Designing a Minibinder Against Lipoate–Protein Ligase

The binder covers a stretch of beta strands and adjoining loops on lipoate–protein ligase from Pseudomonadota. Lysines and arginines share this surface with leucines and acidic residues.

The target sequence, possibly one domain of the enzyme: MPEILITEKPPGGKLFRVKLRLEGGRIARLRVEGDFFIHPEEALEAIEAVFLGGPATKRAVGEMLDSAVQSHPAQWFGITPDDLKAAIEKGIQEAGHGE

The starting binder, 93 residues long: GYEFDINKYGAEKVLEEVKKIADKTNELMIEVPYKKGSDDYYIYLTSIPEDPKTDPFEFFVDIIKNGVMTEYPFDEKQDAFNKFKDFIRSIAQ

Backbone model:
């Protein structure tokens, strides 16, 4: 299964990458790496986990991310939840074009 | 990660310090800002630190010129460092 890598640098923010694997229209793996910081650490882990098995659509990604952010209050340094959302959506779009 | 500003330190000093880091580790997160006249550059030498049990390291040079990113992937750290070095030298004279 193809693995998709999205690299972004938000204006005024830090470089980050989303590594995304889709299987059967669902998110099989999602990792977020980069020169940012999210505290407490378990918030990032919960956010990465929220997508697993979920639909690989822009609407579902937005809903899952908003829910996880609301459920896991955190301090975000270098990137924002909107930055992450946009990167995941871009990866979903590229998956539709690449196959 | 490490930030090295070419305007503050000069290109050759930046390259020297980056090489010291790259020689010691495959885990790279290096950001080099540089303002050249009206151009605003960010040059990156980075890796994806996969769990060593699952995936090998991948290396990247990313160049952002005035907000427009170009990304160069490499399997080998030395190739990534050489691209990083050659680009910095090309813009900083």
């Amino acid at each position: 299964m193809p693995e998709i890598l999205i690299t972004e640098k938000p204006p005024g923010g830090k470089l980050f990458r989303v590594k995304l694997r889709l299987e059967g229209g669902r998110i099989a793996r999602l990792r977020v790496e980069g020169d940012f910081f999210i505290h407490p650490e378990e918030a990032l882990e919960a956010i990465e986990a929220v997508f697993l098995g979920g639909p690989a659509t822009k609407r579902a990604v937005g809903e899952m991310l908003d829910s996880a952010v609301q459920s896991h209050p955190a301090q975000w340094f270098g990137i924002t939840p909107d930055d992450l959302k946009a990167a995941i959506e871009k990866g979903i779009q590229e998956a539709g074009h690449g196959e | 990660g490490y930030e090295f500003d070419i305007n503050k330190y000069g290109a050759e000093k930046v390259l020297e310090e980056v090489k010291k880091i790259a020689d010691k580790t495959n885990e790279l997160m290096i950001e080099v800002p540089y303002k050249k006249g009206s151009d605003d550059y960010y040059i990156y030498l980075t890796s994806i630190p996969e769990d060593p049990k699952t995936d090998p390291f991948e290396f990247f040079v990313d160049i952002i010129k005035n907000g427009v990113m170009t990304e160069y992937p490499f399997d080998e750290k030395q190739d990534a460092f050489n691209k990083f070095k050659d680009f910095i030298r090309s813009i900083a004279q």

Structures and outcomes alike are computed, not measured, with each effect on binding judged from a model's assessment of the interface. Each trial mutates the parent sequence, meaning the best design so far. Residues belong to the binder unless marked as the target's.

Q: Trial 1 combines Y44->E and I64->W. Y44 rests against target K9 and L15, and I64 against target K9. What do you expect?

A: Predicted binding is greatly reduced, and the starting design stays. The model cannot place the variant with confidence. Lost aromatic packing or crowding by tryptophan could be responsible.

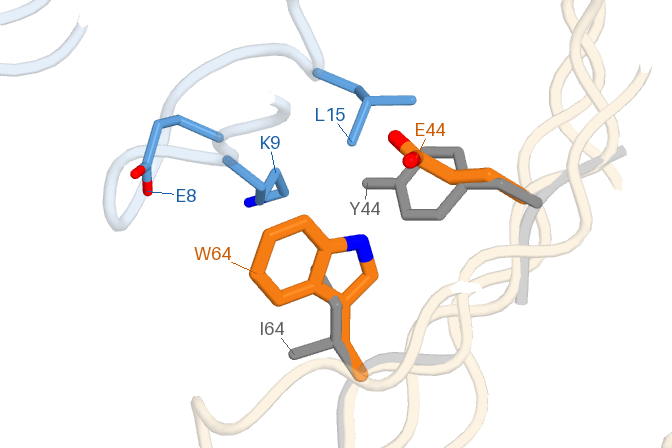
Y44->E and I64->W are overlaid on the earlier pose, with old side chains gray, new ones orange and target E8, K9 and L15 blue. Dashes in these pictures mark polar contacts in a single prediction; the discussion ignores those that don't recur across predictions.

Q: Y42 has no stable partner, P49 grazes target E33, and D62 forms a salt bridge with target R17. How does trial 2 fare with Y42->E, P49->A and D62->T?

A: The set is predicted to be beneficial and becomes the parent sequence. E42 forms a salt bridge with target K9, while A49 and T62 only brush target E33 and R17, respectively. The new charge pair may outweigh the lost one, but no mutation is isolated.

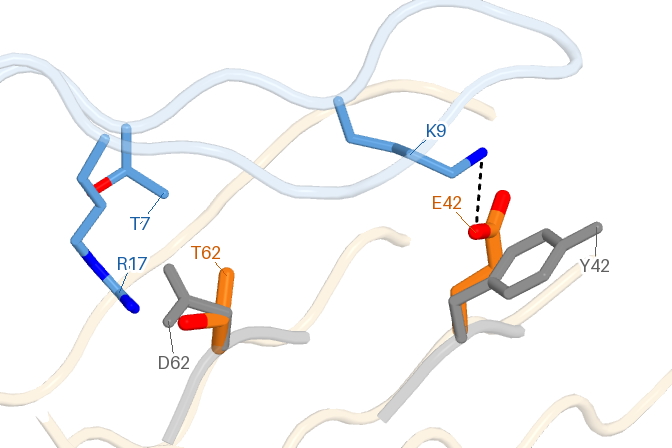
D62->T and Y42->E appear with target T7, K9 and R17.

Q: Trial 3 makes E42->Q, A49->E and E71->W. E42 pairs with target K9, and A49 grazes target E33. E71 lies against target T7, hydrogen bonds to it and pairs with target R17. What happens?

A: The calculation strongly disfavors this variant and finds no reliable pose. Removing two acids that pair with basic target residues is a plausible cause.

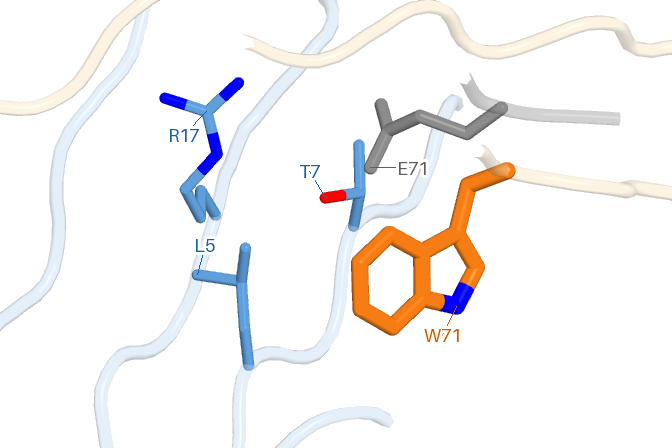
E71->W is shown beside target L5, T7 and R17.

Q: T46 hydrogen bonds to target R17, F60 covers target L5 and R17, and E71 links target T7 and R17. What follows from T46->Q, F60->A and E71->N in trial 4?

A: By the model, this design is far less likely to bind, and its placement is uncertain. All three mutations alter partners of target R17, which may leave that arginine poorly held.

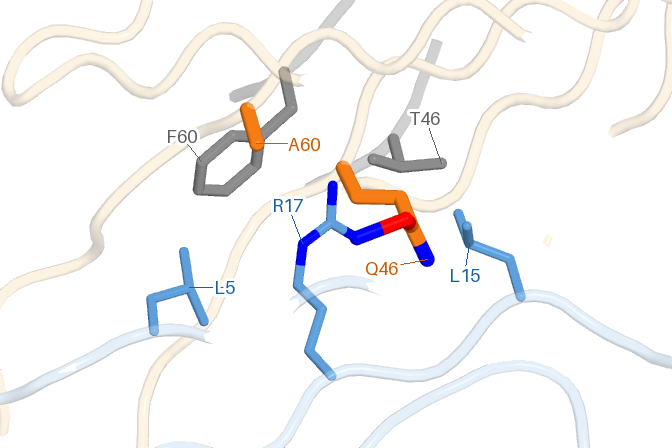
T46->Q and F60->A appear with target L5, L15 and R17.

Q: Trial 5 tries T46->S and E71->Q, where both old residues contact target R17 and E71 also holds target T7. How do these close chemical relatives compare?

A: They are predicted to impair binding severely, and no dependable pose emerges. Serine keeps the hydroxyl and glutamine the shape, so the missing methyl group, the missing charge or both may matter.

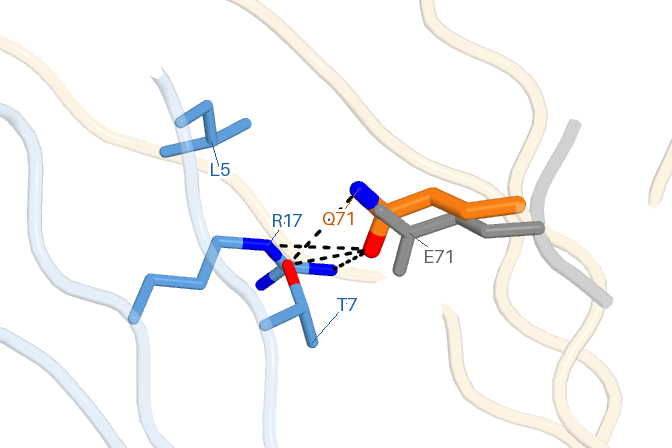
E71->Q is drawn with target L5, T7 and R17.

Q: A49 lightly touches target E33, while E71 engages target T7 and R17. What do A49->G and E71->H do in trial 6?

A: Predicted binding is sharply reduced, with no trustworthy arrangement of the complex. Histidine cannot supply the negative charge, and glycine may loosen the loop.

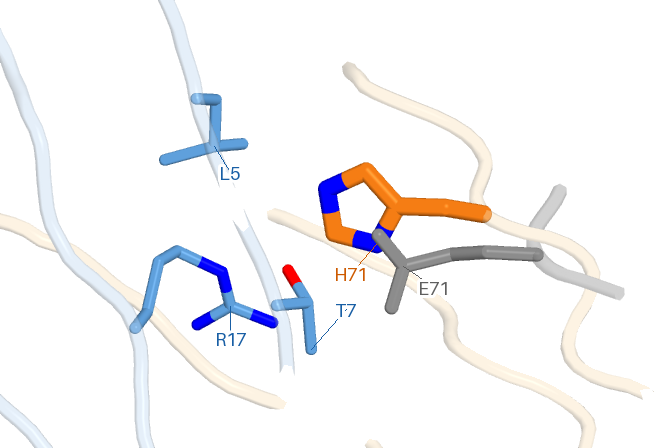
E71->H appears alongside target L5, T7 and R17.

Q: Trial 7 brings E42->L, M69->F and E71->H. E42 pairs with target K9, M69 lies on target T7 and E8, and E71 holds target T7 and R17. What is your call?

A: The combination is predicted to be highly deleterious, and the model settles on no clear pose. Lost salt bridges may again contribute. Every E71 replacement so far fares badly, though always alongside other mutations.

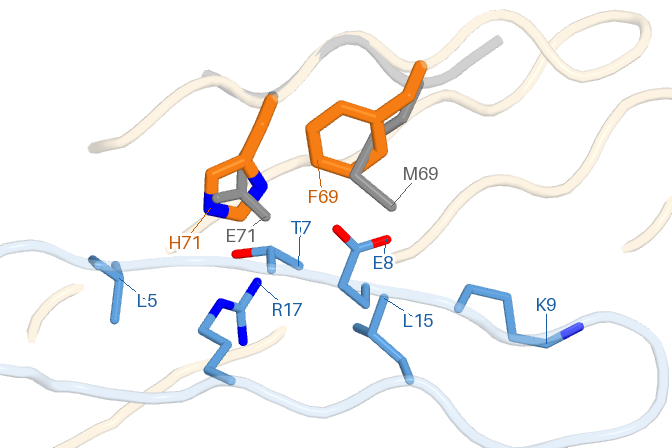
M69->F and E71->H are overlaid on the earlier pose near target T7, E8 and R17.

Q: In the parent sequence, Y44 leans on target L15, and F60 on target L5 and R17. What comes of Y44->Q and F60->M in trial 8?

A: The pair is strongly disfavored by the calculation. The binder sits differently, and neither new residue keeps a stable contact. The rings may help seat it by offering broad faces to the target's leucines.

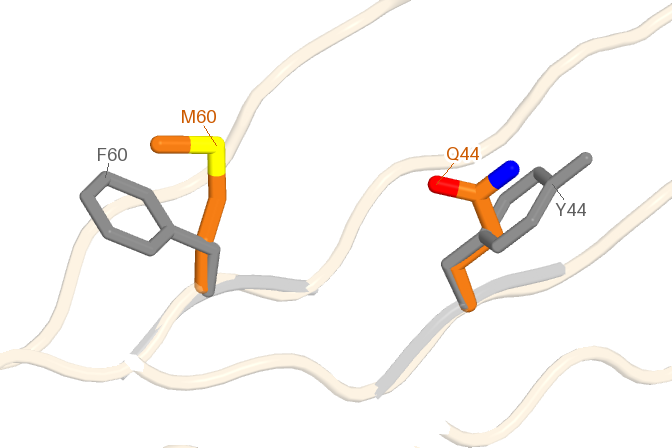
F60->M and Y44->Q are shown with the two binders superimposed.

Q: I48, on the third strand, only skims target L5, R17, K19 and E33. Where does I48->R take us in trial 9?

A: Predicted binding is improved, and R48 joins the parent sequence. It packs against target L5 and forms a salt bridge with target E33, while E50 gains one with target K19. These pairs apparently outweigh the like charges now close together: R48 with target K19, and E50 with target E33.

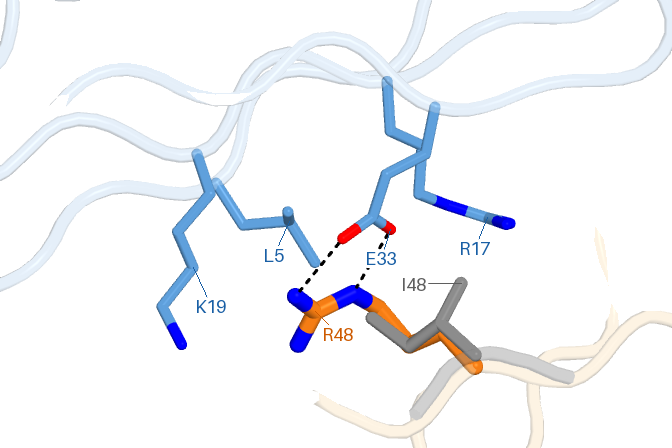
I48->R is shown among target L5, R17, K19 and E33.

Q: Loop residue E50 forms salt bridges with target K19 and R29 and sits near target E33. What does E50->W do in trial 10?

A: It is predicted to impair binding greatly. W50 lies against target K19 and R29 and makes a backbone hydrogen bond to target R31. However, R48 loses its bridge to target E33 and presses on target K19. Without E50, these neighboring positive charges may be poorly compensated.

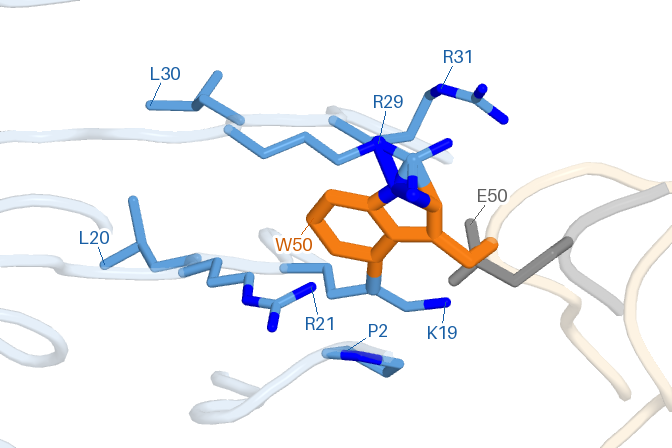
E50->W appears with target K19, R21, R29 and R31.

Q: R48 touches target L5, pairs with target E33 and lies near target K19. How does R48->F perform in trial 11?

A: Predicted binding is reduced, so arginine stays. F48 contacts target L5, K19 and E33, and T62 gains a hydrogen bond to target R17, but E50 loses its bridge to target K19. Here the ring probably cannot repay the charge pairs lost at positions 48 and 50.

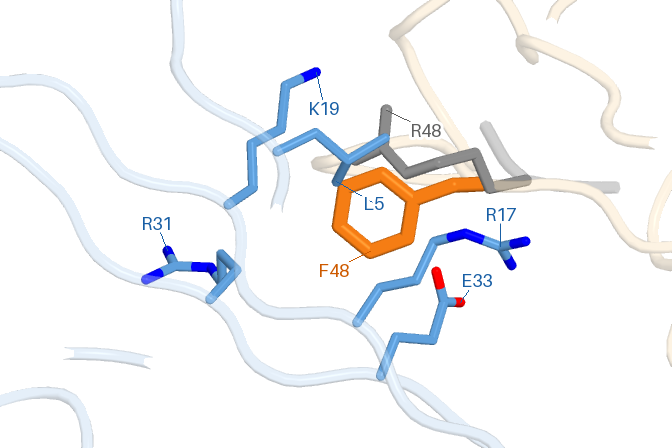
R48->F is drawn with target L5, K19 and E33.

Q: Trial 12 makes T46->Q alone, replacing a threonine that hydrogen bonds to target R17. What would you predict?

A: The mutation is predicted to be strongly deleterious. Q46 keeps the hydrogen bond, while R48 loses its packing against target L5. The longer side chain may disturb its neighbors, but the contacts hardly explain so large an effect.

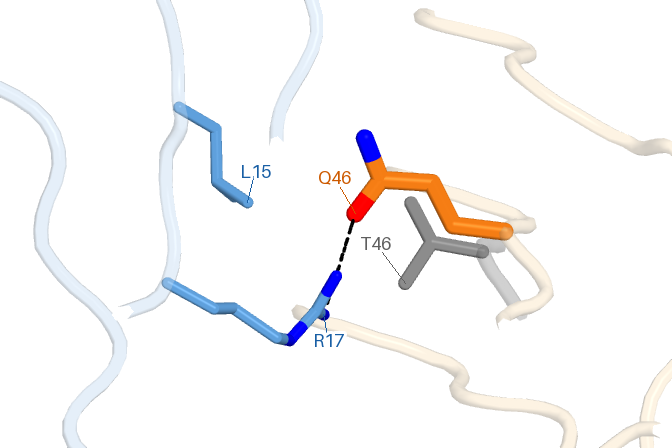
T46->Q is shown beside target L15 and R17.

Q: Trial 13 combines R48->F and E50->W. R48 contacts target L5 and E33, and E50 pairs with target K19 and R29. What do the two mutations do together?

A: They are predicted to improve binding, although each is disfavored alone, and both enter the parent sequence. F48 packs against target K19, R31 and E33. W50 spreads across target E3, K19, L20, R21, R29, L30 and R31. Target R31 also gains backbone hydrogen bonds from A49 and W50, plus contact with P52. R48 and E50 may work as a charge-balanced unit, so that replacing one strands the other, while replacing both lets the rings settle onto the target's long side chains.

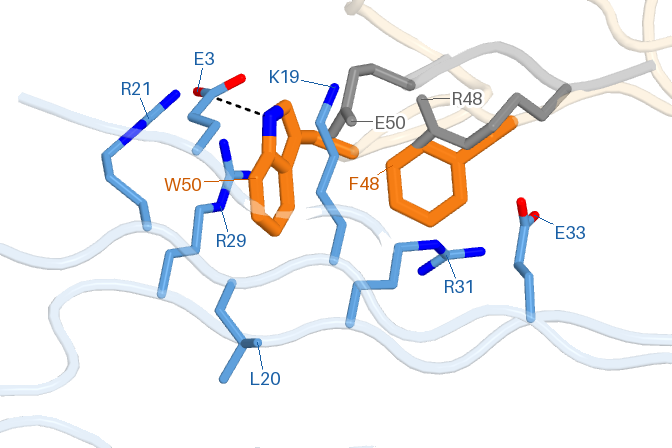
E50->W and R48->F appear with target K19, R21, R29, R31 and E33.

Q: G1 makes a backbone hydrogen bond to target D35, F60 covers target L5 and R17, and E71 holds target T7 and R17. What about G1->D, F60->Y and E71->A in trial 14?

A: The variant is much less likely to bind, by the model. Y60 preserves the ring's contacts, but D1 and A71 have no lasting partners, and E58 comes near the like charge of target E3. Lost polar contacts seem the likeliest cause.

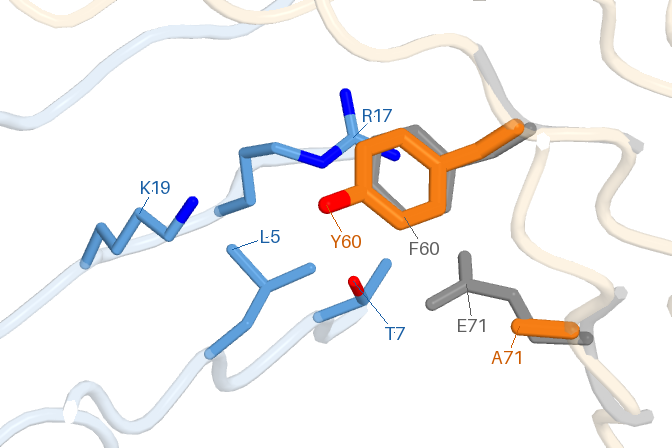
F60->Y and E71->A are drawn with target L5, T7 and R17.

Q: Trial 15 makes Y44->Q, T46->N and D51->Q. Y44 rests on target L15, T46 hydrogen bonds to target R17, and D51 grazes target R29. How does it turn out?

A: Predicted binding is far lower. Each replacement keeps its predecessor's contact, T62 gains target L15 and M69 loses target E8. These modest changes leave the size of the drop unexplained.

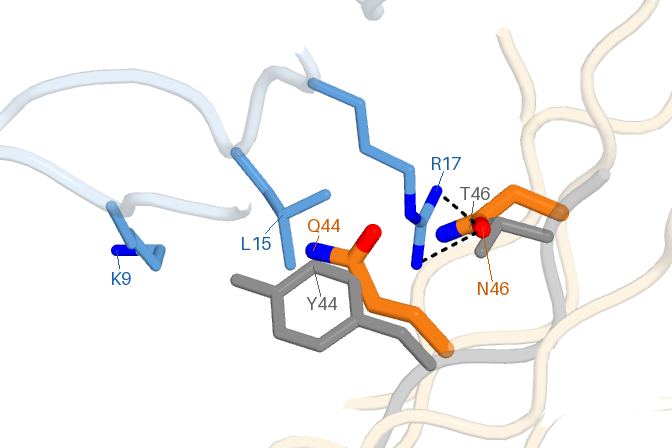
T46->N and Y44->Q appear with target K9, L15 and R17.

Q: M29 sits against target G34 and D35, and M69 against target T7 and E8. What results from M29->F and M69->W in trial 16?

A: The calculation disfavors the pair. Both rings keep those contacts and reach target L15, and W69 also meets target K9. Meanwhile I64 loses target K9, and E71 loses its hydrogen bond to target T7, suggesting that the added bulk displaces useful neighbors.

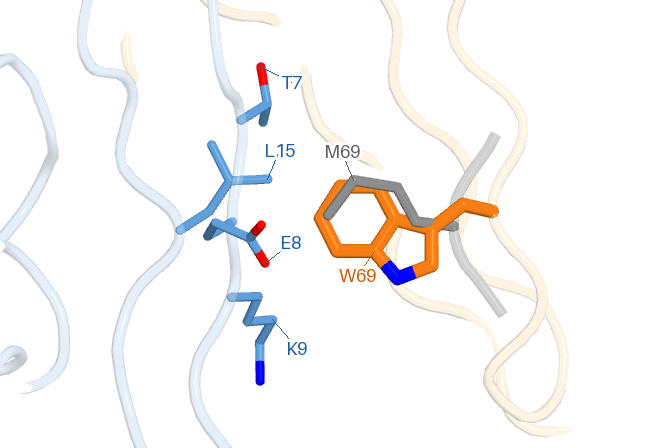
M69->W is shown with target T7, E8, K9 and L15.

Q: Trial 17 tests M29->Y, D55->Q and F60->E. M29 touches target G34 and D35, D55 pairs with target R29, and F60 covers target L5 and R17. Which way does it go?

A: The set is predicted to be very deleterious and is dropped. Y29 adds a hydrogen bond to the backbone of target L15, but Q55 has no steady partner. E60 pairs with target R17 while E71 loses that pairing, so the new acid may simply compete with the old one, at the cost of covering target L5.

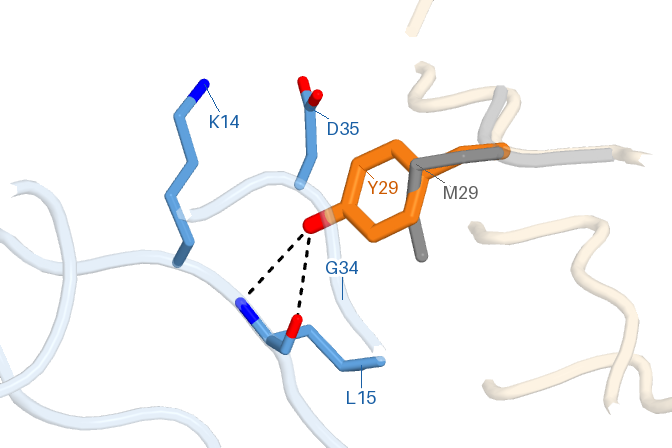
M29->Y appears with target K14, L15, G34 and D35.

The best design overall comes from trial 13, with predicted binding greatly improved over the start. It carries Y42->E, I48->F, P49->A, E50->W and D62->T.

Its sequence: GYEFDINKYGAEKVLEEVKKIADKTNELMIEVPYKKGSDDYEIYLTSFAWDPKTDPFEFFVTIIKNGVMTEYPFDEKQDAFNKFKDFIRSIAQ

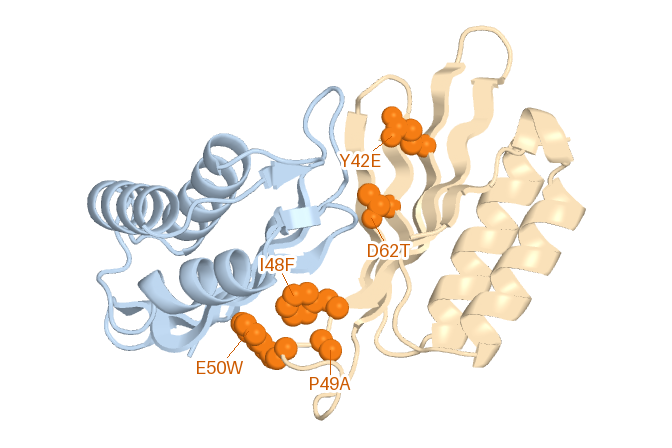
The final complex shows the target in pale blue and the binder in pale orange, with side chains that differ from the start as orange spheres.

What does this target want from a binder? The predictions favor surrounding target R17 with a compact hydrogen-bonding T46, an aromatic F60 and an acidic E71, joined by T62 in the final model. Only position 46 among these is tested alone, though every variant lacking E71 is strongly disfavored. The favored design also places acids E42, D55 and E58 opposite target K9, R29 and K19, respectively, the Y44 ring on target L15, and flexible methionines at 29 and 69. Around target K19 and R31, the predictions favor aromatic F48 and W50, introduced together.

They argue against installing just one of those rings while its neighbor stays charged, lengthening T46 to glutamine, and combinations that remove the rings at 44 or 60 or add bulk at 29, 64 or 69. On this surface, extra contacts alone do not ensure better predicted binding, so each mutation needs judging with its neighbors.